How does a small helical protein hold on to a greasy patch ringed by polar and charged groups? That is the problem posed by this site on a response regulatory domain-containing protein from Planctomycetota, where methionine, phenylalanine and tyrosine lie among histidines, glutamates and an arginine. All structures here are computed, and every change in binding is a model's prediction about the interface, with nothing measured.

The target: MSESLDSSYSATIPDCPDPVEQATILAIDDDPDISRTIELRFRQYNVEVLQAFHGMHGFALAAEKNPDVIITDLRMPQGEGDYVVECLKRNSQTSHIPIIVLTGRRDDHLRRRLRNLGIDEYLTKPVAFDDLREAVGRYVDLREKANDD

The starting binder, 87 residues long: PSLEEYLKKFREFVKSEEDLELLLRLMKIAIKMDPEERDNFLRHMARFFGRHMGFPEENPGGSEEERERFERELRDLLVAFIDFLAR

Predicted complex (target, then binder):
Amino acid sequence: MSESLDSSYSATIPDCPDPVEQATILAIDDDPDISRTIELRFRQYNVEVLQAFHGMHGFALAAEKNPDVIITDLRMPQGEGDYVVECLKRNSQTSHIPIIVLTGRRDDHLRRRLRNLGIDEYLTKPVAFDDLREAVGRYVDLREKANDD
Amino acid sequence: PSLEEYLKKFREFVKSEEDLELLLRLMKIAIKMDPEERDNFLRHMARFFGRHMGFPEENPGGSEEERERFERELRDLLVAFIDFLAR
């Protein structure tokens, strides 16, 4: 319960009902245009988007903030993307977080690697936002922000 | 060694205070890992900082042997720092 500090309406809510928690999405992509596009596109929903521009920063945020879903690109410097996914899936602090992989590759070797890492959800770039929204919506309740009123 | 002495040493392996901050955040996470997972993570951290901070690319004459030495030295420092953090 946040404290009312001034002219706020001192509404008395004993045992305040649990507020609707805002879901958190972590987007890990070294391309700032892609990260910004994801943030902007999800802005219409009641979610927070955390952005990381390389894998180790993304892993730190995942462990610290416990997001509800991770969107990550495997194309990060020097093969780090595969390790980040492996790390997220095998580390006890992050292994519960669902991961959606964005990839520009469509070969069978990549599919086998993702399967071995335990990734069931991946999307091939370029990704239509409707497909990304649908994938994220399996893990978070995507409610559009209140109407224009 | 004191915390400040470790920070001074780590500054030789990173290029900015932002990178040092990330290193420290990762170490606080690493201390919670199982030992085998942590050892592997520290090796990858050392490789990441060696490459991401531009050590090989900003040292055009650098050899694979120099990169490996950098990574080994950083990893050993990270391992010692784990022991410091656990106390």

The binder's second helix lays Leu22, Leu26 and Ile29 along the target's Met56 to Ala63 stretch, while its Arg25 forms a salt bridge with target Glu64. Its third helix supplies Phe41, His44, Met45, Phe48 and Arg51. Every swap below is in the binder and is made on the best design so far, initially this one.

What happens with p.Arg25Ala, p.Leu26Ala, p.Lys32Gly and p.Glu37His together?

Result: The variant is computed to be strongly unfavorable, with no reliable placement on the target. Alanine can reproduce neither Arg25's salt bridge nor Leu26's reach toward target Met56. Those losses may matter more than changes to the lightly engaged Lys32 and Glu37.

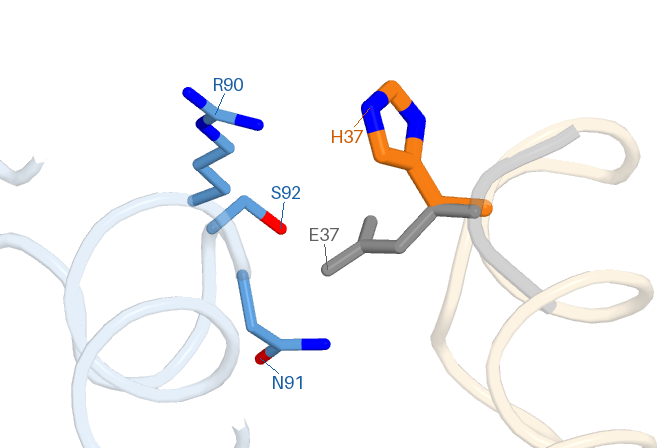
The p.Glu37His swap, laid onto the earlier pose near target Arg90, Asn91 and Ser92, with the old side chain gray, the new one orange and target residues blue. Throughout, dashed lines are the polar contacts of just the one model drawn; a bond that most other predictions lack is treated as absent in the text.

How do two tyrosines, p.Leu22Tyr and p.Phe48Tyr, fare?

Result: The prediction is heavily unfavorable, and the pose is uncertain. Leu22 originally rests against target His57, and Phe48 against target His54 and Met56. Extra bulk or a poorly accommodated hydroxyl could be responsible.

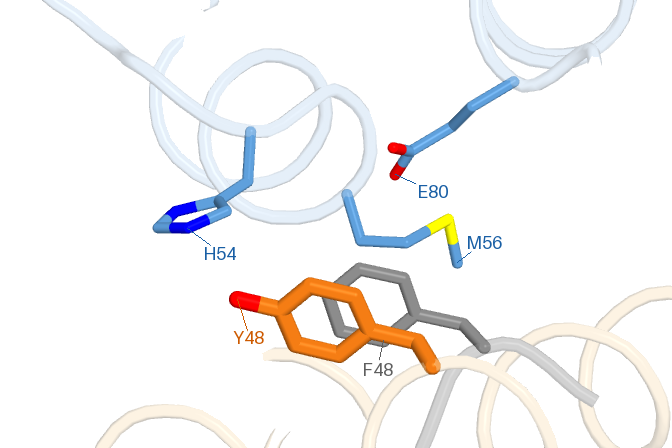
The p.Phe48Tyr swap beside target His54, Met56 and Glu80.

What about p.Leu22Val with p.Glu37Leu?

Result: This pair is computed to be very unfavorable, again without a dependable pose. Valine may be too short to reach target His57, while leucine puts a greasy group near the target's polar Arg90 and Asn91.

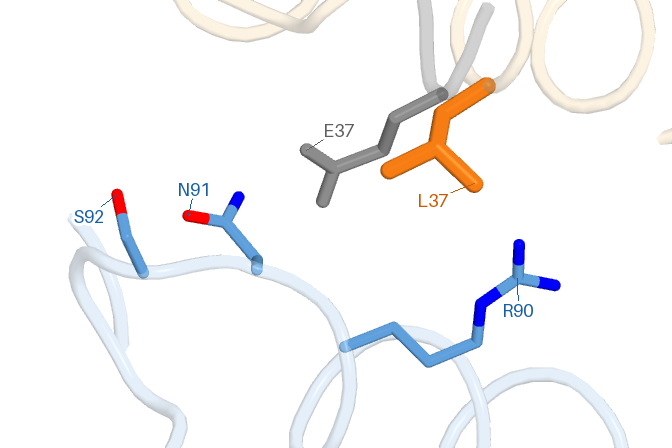
The p.Glu37Leu swap near target Arg90, Asn91 and Ser92.

Where do p.Arg25His and p.Glu37Arg lead?

Result: The computed effect is sharply unfavorable. His25 touches target Ala60 and Glu64 but forms no salt bridge, and Arg37 brings its positive charge close to target Arg90, suggesting repulsion. Binder Ile29 also loses target Ala60, and binder Met33 loses target Phe59.

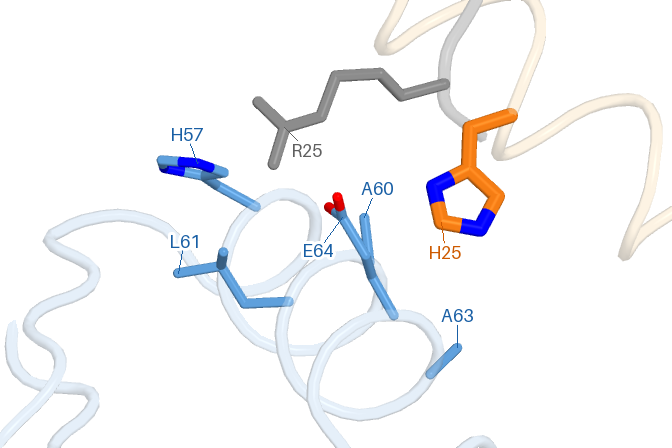
The p.Arg25His swap with target His57, Ala60 and Glu64.

What comes of p.Leu22Phe and p.Phe48Asn?

Result: Together they are computed to be strongly unfavorable. Phe22 extends from target His57 to His54 and Met56 as well, while Asn48 keeps target Met56 and gives up His54. The contacts do not explain so large a setback.

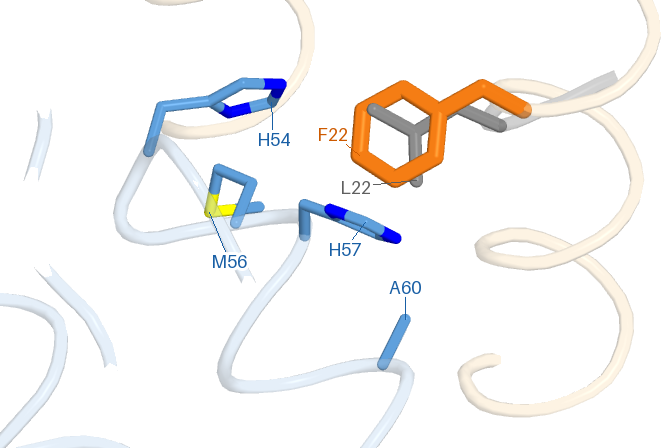
The p.Leu22Phe swap among target His54, Met56 and His57.

How does the interface respond to p.Arg25Ser and p.Phe48Ser?

Result: The change is computed to be unfavorable. Ser48 keeps target Met56 and hydrogen bonds to target Glu80, which also gains a salt bridge from binder Arg51. But Ser25 merely grazes target Ala60, Ile29 loses target Ala63, and Met33 loses target Phe59. The new polar links apparently cannot offset a looser second helix.

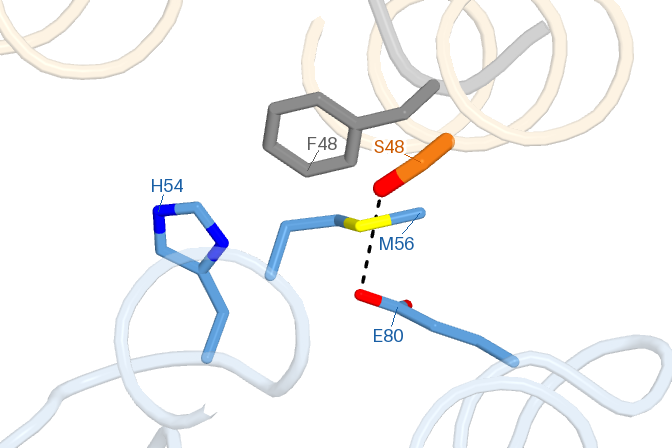
The p.Phe48Ser swap near target His54, Met56 and Glu80.

What do p.Leu26Gln and p.Ile29Leu do?

Result: They are predicted to be highly unfavorable, and no trustworthy pose emerges. Glutamine brings a polar amide to where Leu26 meets target Met56. Leucine branches differently from isoleucine and may fit less well over target Phe59, Ala60 and Ala63.

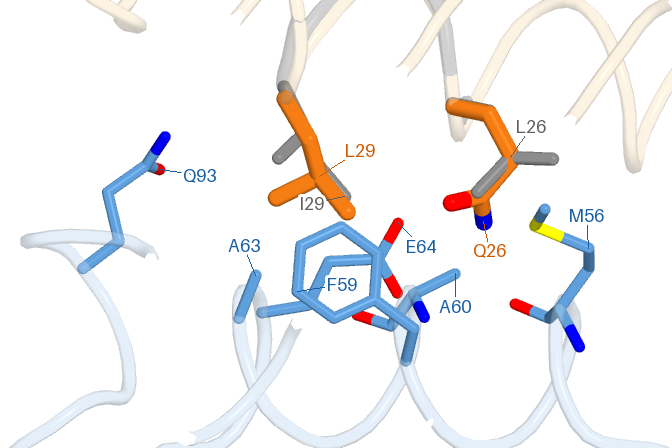
The p.Ile29Leu and p.Leu26Gln swaps, laid onto the earlier pose by target Met56, Phe59, Ala60 and Ala63.

What follows from two aromatic swaps, p.Arg25Tyr and p.Met33Phe?

Result: The variant is computed to be very unfavorable. Tyr25 covers target Ala60, Ala63 and Glu64 without a salt bridge, and Ile29 loses that Ala63 contact. In the loop after the second helix, Phe33 finds no lasting partner, whereas methionine reaches target Phe59.

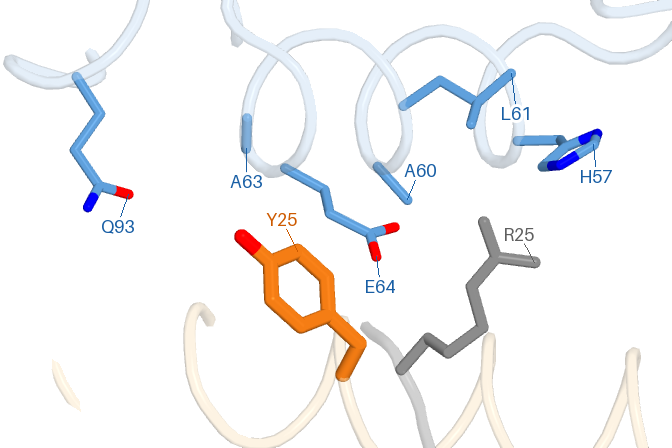
The p.Arg25Tyr swap beside target Ala60, Ala63 and Glu64.

What is the effect of p.Lys32Thr and p.Glu37Gln?

Result: The computed effect is essentially neutral, and neither swap is kept. Thr32 drops lysine's faint contact with target Gln93, and Gln37 still brushes target Arg90. Neither original side chain seems to contribute much here.

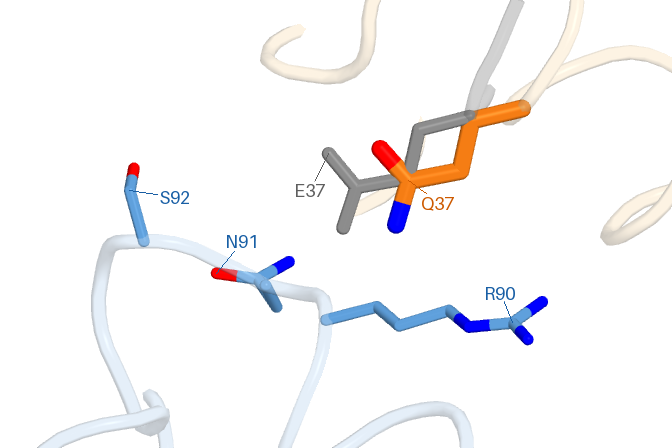
The p.Glu37Gln swap near target Arg90, Asn91 and Ser92.

How about p.Arg25Glu, p.Phe41Leu, p.His44Gln and p.Phe48Ala?

Result: The set is computed to be strongly unfavorable, leaving the pose unresolved. Glu25 would face target Glu64 with a like charge, while the third helix loses rings that meet target His54, Met56, Phe59, Tyr83 and Cys87. No single swap can be blamed.

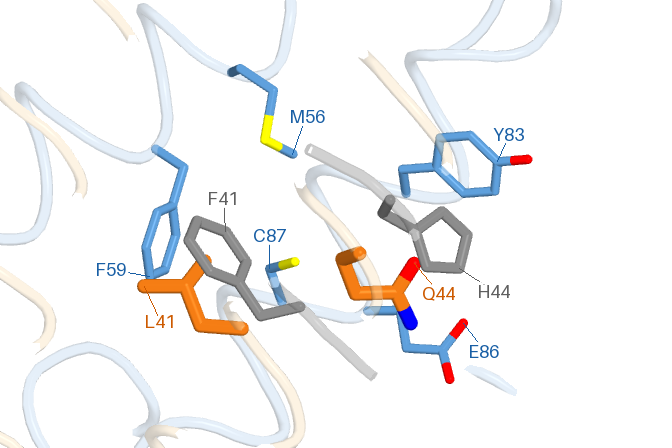
The p.Phe41Leu and p.His44Gln swaps with target Met56, Phe59, Tyr83 and Cys87.

What happens with p.Met33Ile and p.His52Leu?

Result: The prediction is markedly unfavorable. Ile33 has no steady partner in place of target Phe59, and binder Phe41 loses target Met56. Leu52, on the third helix, only skims target His54, so it probably offers little compensation.

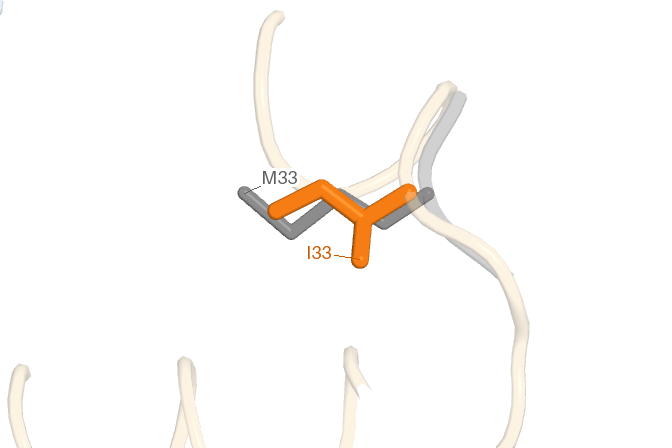
The p.Met33Ile swap, with the old binder laid onto the new pose and no target residue close enough to draw.

Where do p.Arg25Thr, p.Lys32Arg, p.Glu37Asn and p.Phe41Tyr take the design?

Result: They are computed to be heavily unfavorable. Thr25 hydrogen bonds to target Glu64, Asn37 to target Arg90, and Tyr41 to target Tyr83 through a backbone group, while Arg32 has no stable contact. These bonds seem not to repay the lost salt bridge, or the packing lost by Ile29 on target Ala60 and Met33 on target Phe59.

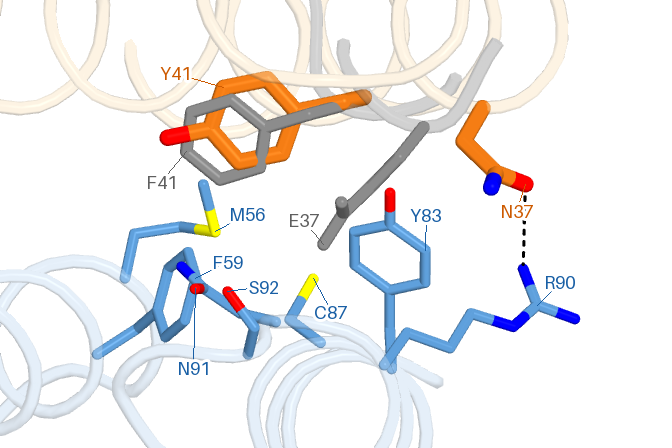
The p.Phe41Tyr and p.Glu37Asn swaps near target Phe59, Tyr83 and Arg90.

What do p.Arg25Pro, p.Asn40Phe, p.Phe41His and p.His44Leu produce?

Result: The outcome is computed to be very unfavorable, with no credible pose. Proline removes the salt bridge and may distort the second helix. His41 would also put a polar ring against target Met56 and Phe59, so the roles of Phe40 and Leu44, near target Tyr83, remain unclear.

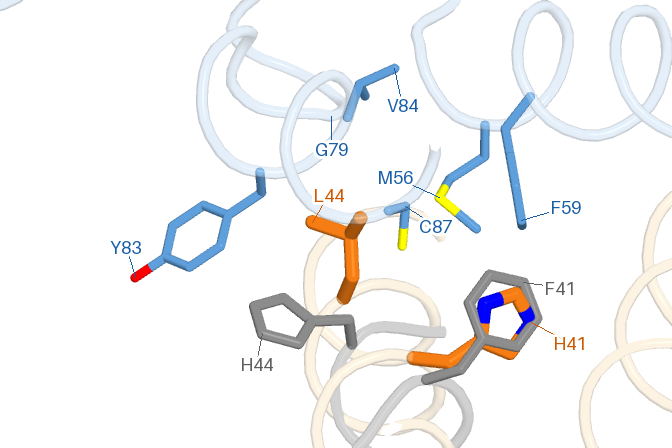
The p.Phe41His and p.His44Leu swaps with target Met56, Phe59, Tyr83 and Cys87.

How do p.Phe41Leu and p.Phe48His fare as a pair?

Result: The pair is computed to be favorable and is carried forward as the best design so far. Leu41 keeps only target Phe59 from phenylalanine's broad footprint. His48 retains target His54 and Met56 and adds a hydrogen bond to target Glu80. Binder Glu37 and Asn40 now pack against target Arg90, while Ile29 and Met33 leave target Phe59. The smaller residue at 41 may let the binder settle differently, though the swaps cannot be credited separately.

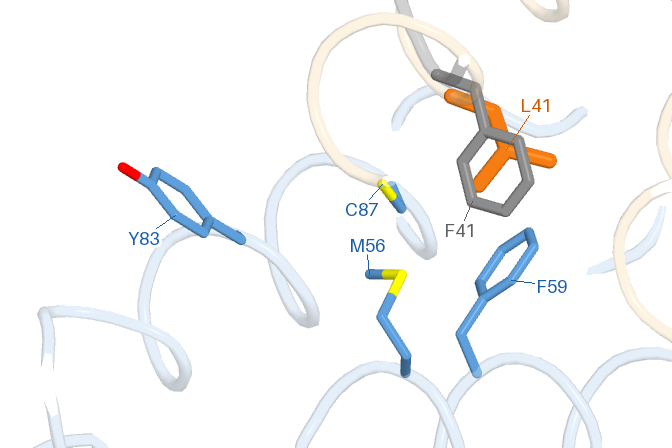
The p.Phe41Leu swap among target Met56, Phe59, Tyr83 and Cys87.

On this background, what do p.Asn40Phe and p.His52Arg do?

Result: Predicted binding is about unchanged, so neither is kept. Phe40 spreads from target Arg90 onto Glu86 and Cys87, Arg52 grazes target His54, and Ile29 regains target Phe59. The contacts do not reveal why this broader coverage brings no gain.

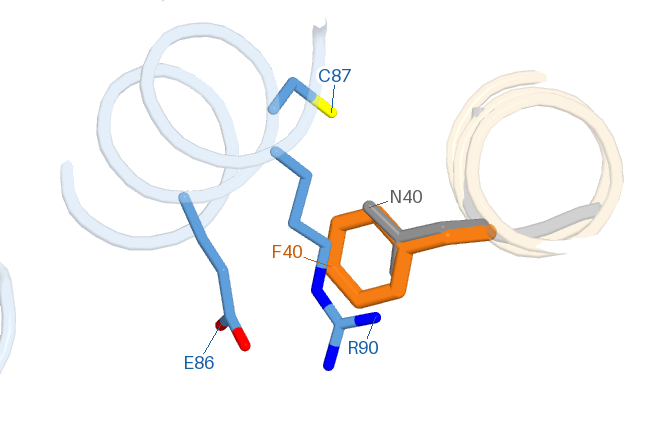
The p.Asn40Phe swap beside target Glu86, Cys87 and Arg90.

What about p.His52Arg with p.Pro60Glu?

Result: This variant is computed to be roughly neutral and is set aside. Arg52 again just brushes target His54, and binder position 60, in the fourth helix, has no steady target contact with either residue.

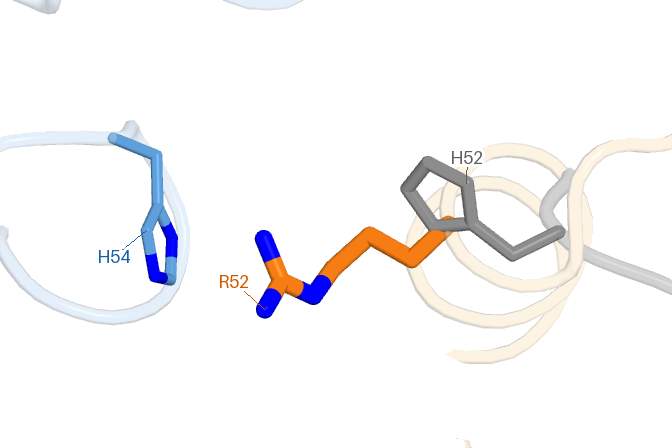
The p.His52Arg swap near target His54.

What comes of p.Met33Thr, p.Asn40Phe, p.His48Ala and p.His52Arg together?

Result: The combination is computed to be favorable, and all four swaps are kept. Where Met33 leans on target Asn91, Thr33 hydrogen bonds to target Asn91 and Gln93. Phe40 covers target Glu86, Cys87 and Arg90, and Ile29 regains target Phe59 and forms a backbone hydrogen bond with target Gln93. Ala48 keeps only target Met56, perhaps making room for Arg52, which now hydrogen bonds to target His54. Since Phe40 and Arg52 are neutral as a pair, the gain appears to need Thr33, Ala48 or both.

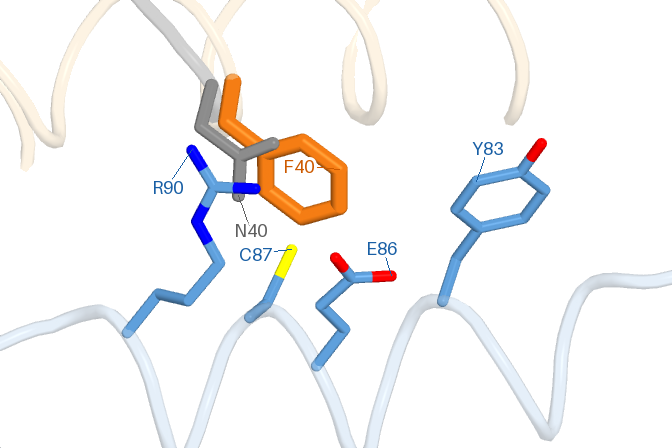
The p.Asn40Phe swap with target Tyr83, Glu86, Cys87 and Arg90.

That variant is the best overall, with a confidently modelled interface and better predicted binding than the start. Relative to the starting binder, it carries p.Met33Thr, p.Asn40Phe, p.Phe41Leu, p.Phe48Ala and p.His52Arg.

Its sequence: PSLEEYLKKFREFVKSEEDLELLLRLMKIAIKTDPEERDFLLRHMARAFGRRMGFPEENPGGSEEERERFERELRDLLVAFIDFLAR

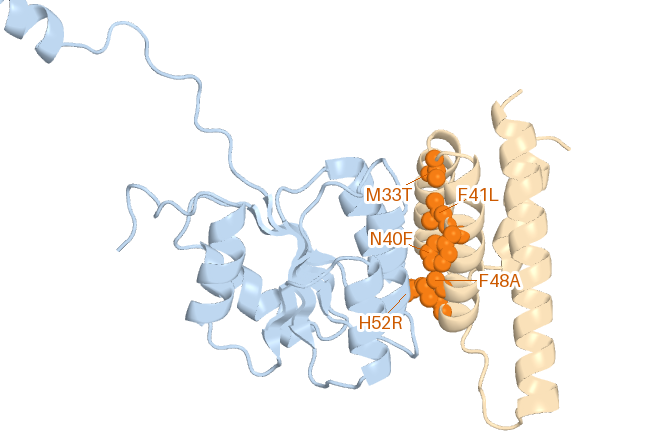
The final complex, with the target pale blue, the binder pale orange and side chains that differ from the start as orange spheres.

What does this target want from a binder? The predictions favor an aliphatic center, with binder Leu22, Leu26, Ile29 and Leu41 covering target Met56, His57, Phe59, Ala60 and Ala63, and Arg25 pairing with target Glu64. Every variant that alters 22, 25, 26 or 29 is computed to be unfavorable, though always alongside other swaps. On the neighboring target helix, the favored design sets rings at binder positions 40 and 44 against Tyr83, Glu86, Cys87 and Arg90.

At the rim, the predictions favor polar partners: a small hydroxyl at binder position 33 for target Asn91 and Gln93, Glu37 beside target Arg90 and Ser92, Arg51 for target Gln78, and Arg52 for target His54, accompanied by a small residue at 48. They argue against giving up the salt bridge, placing like charges face to face, or putting a bulky hydrophobic residue at 33. Added contacts alone are a poor guide, since several variants gain them with no predicted benefit.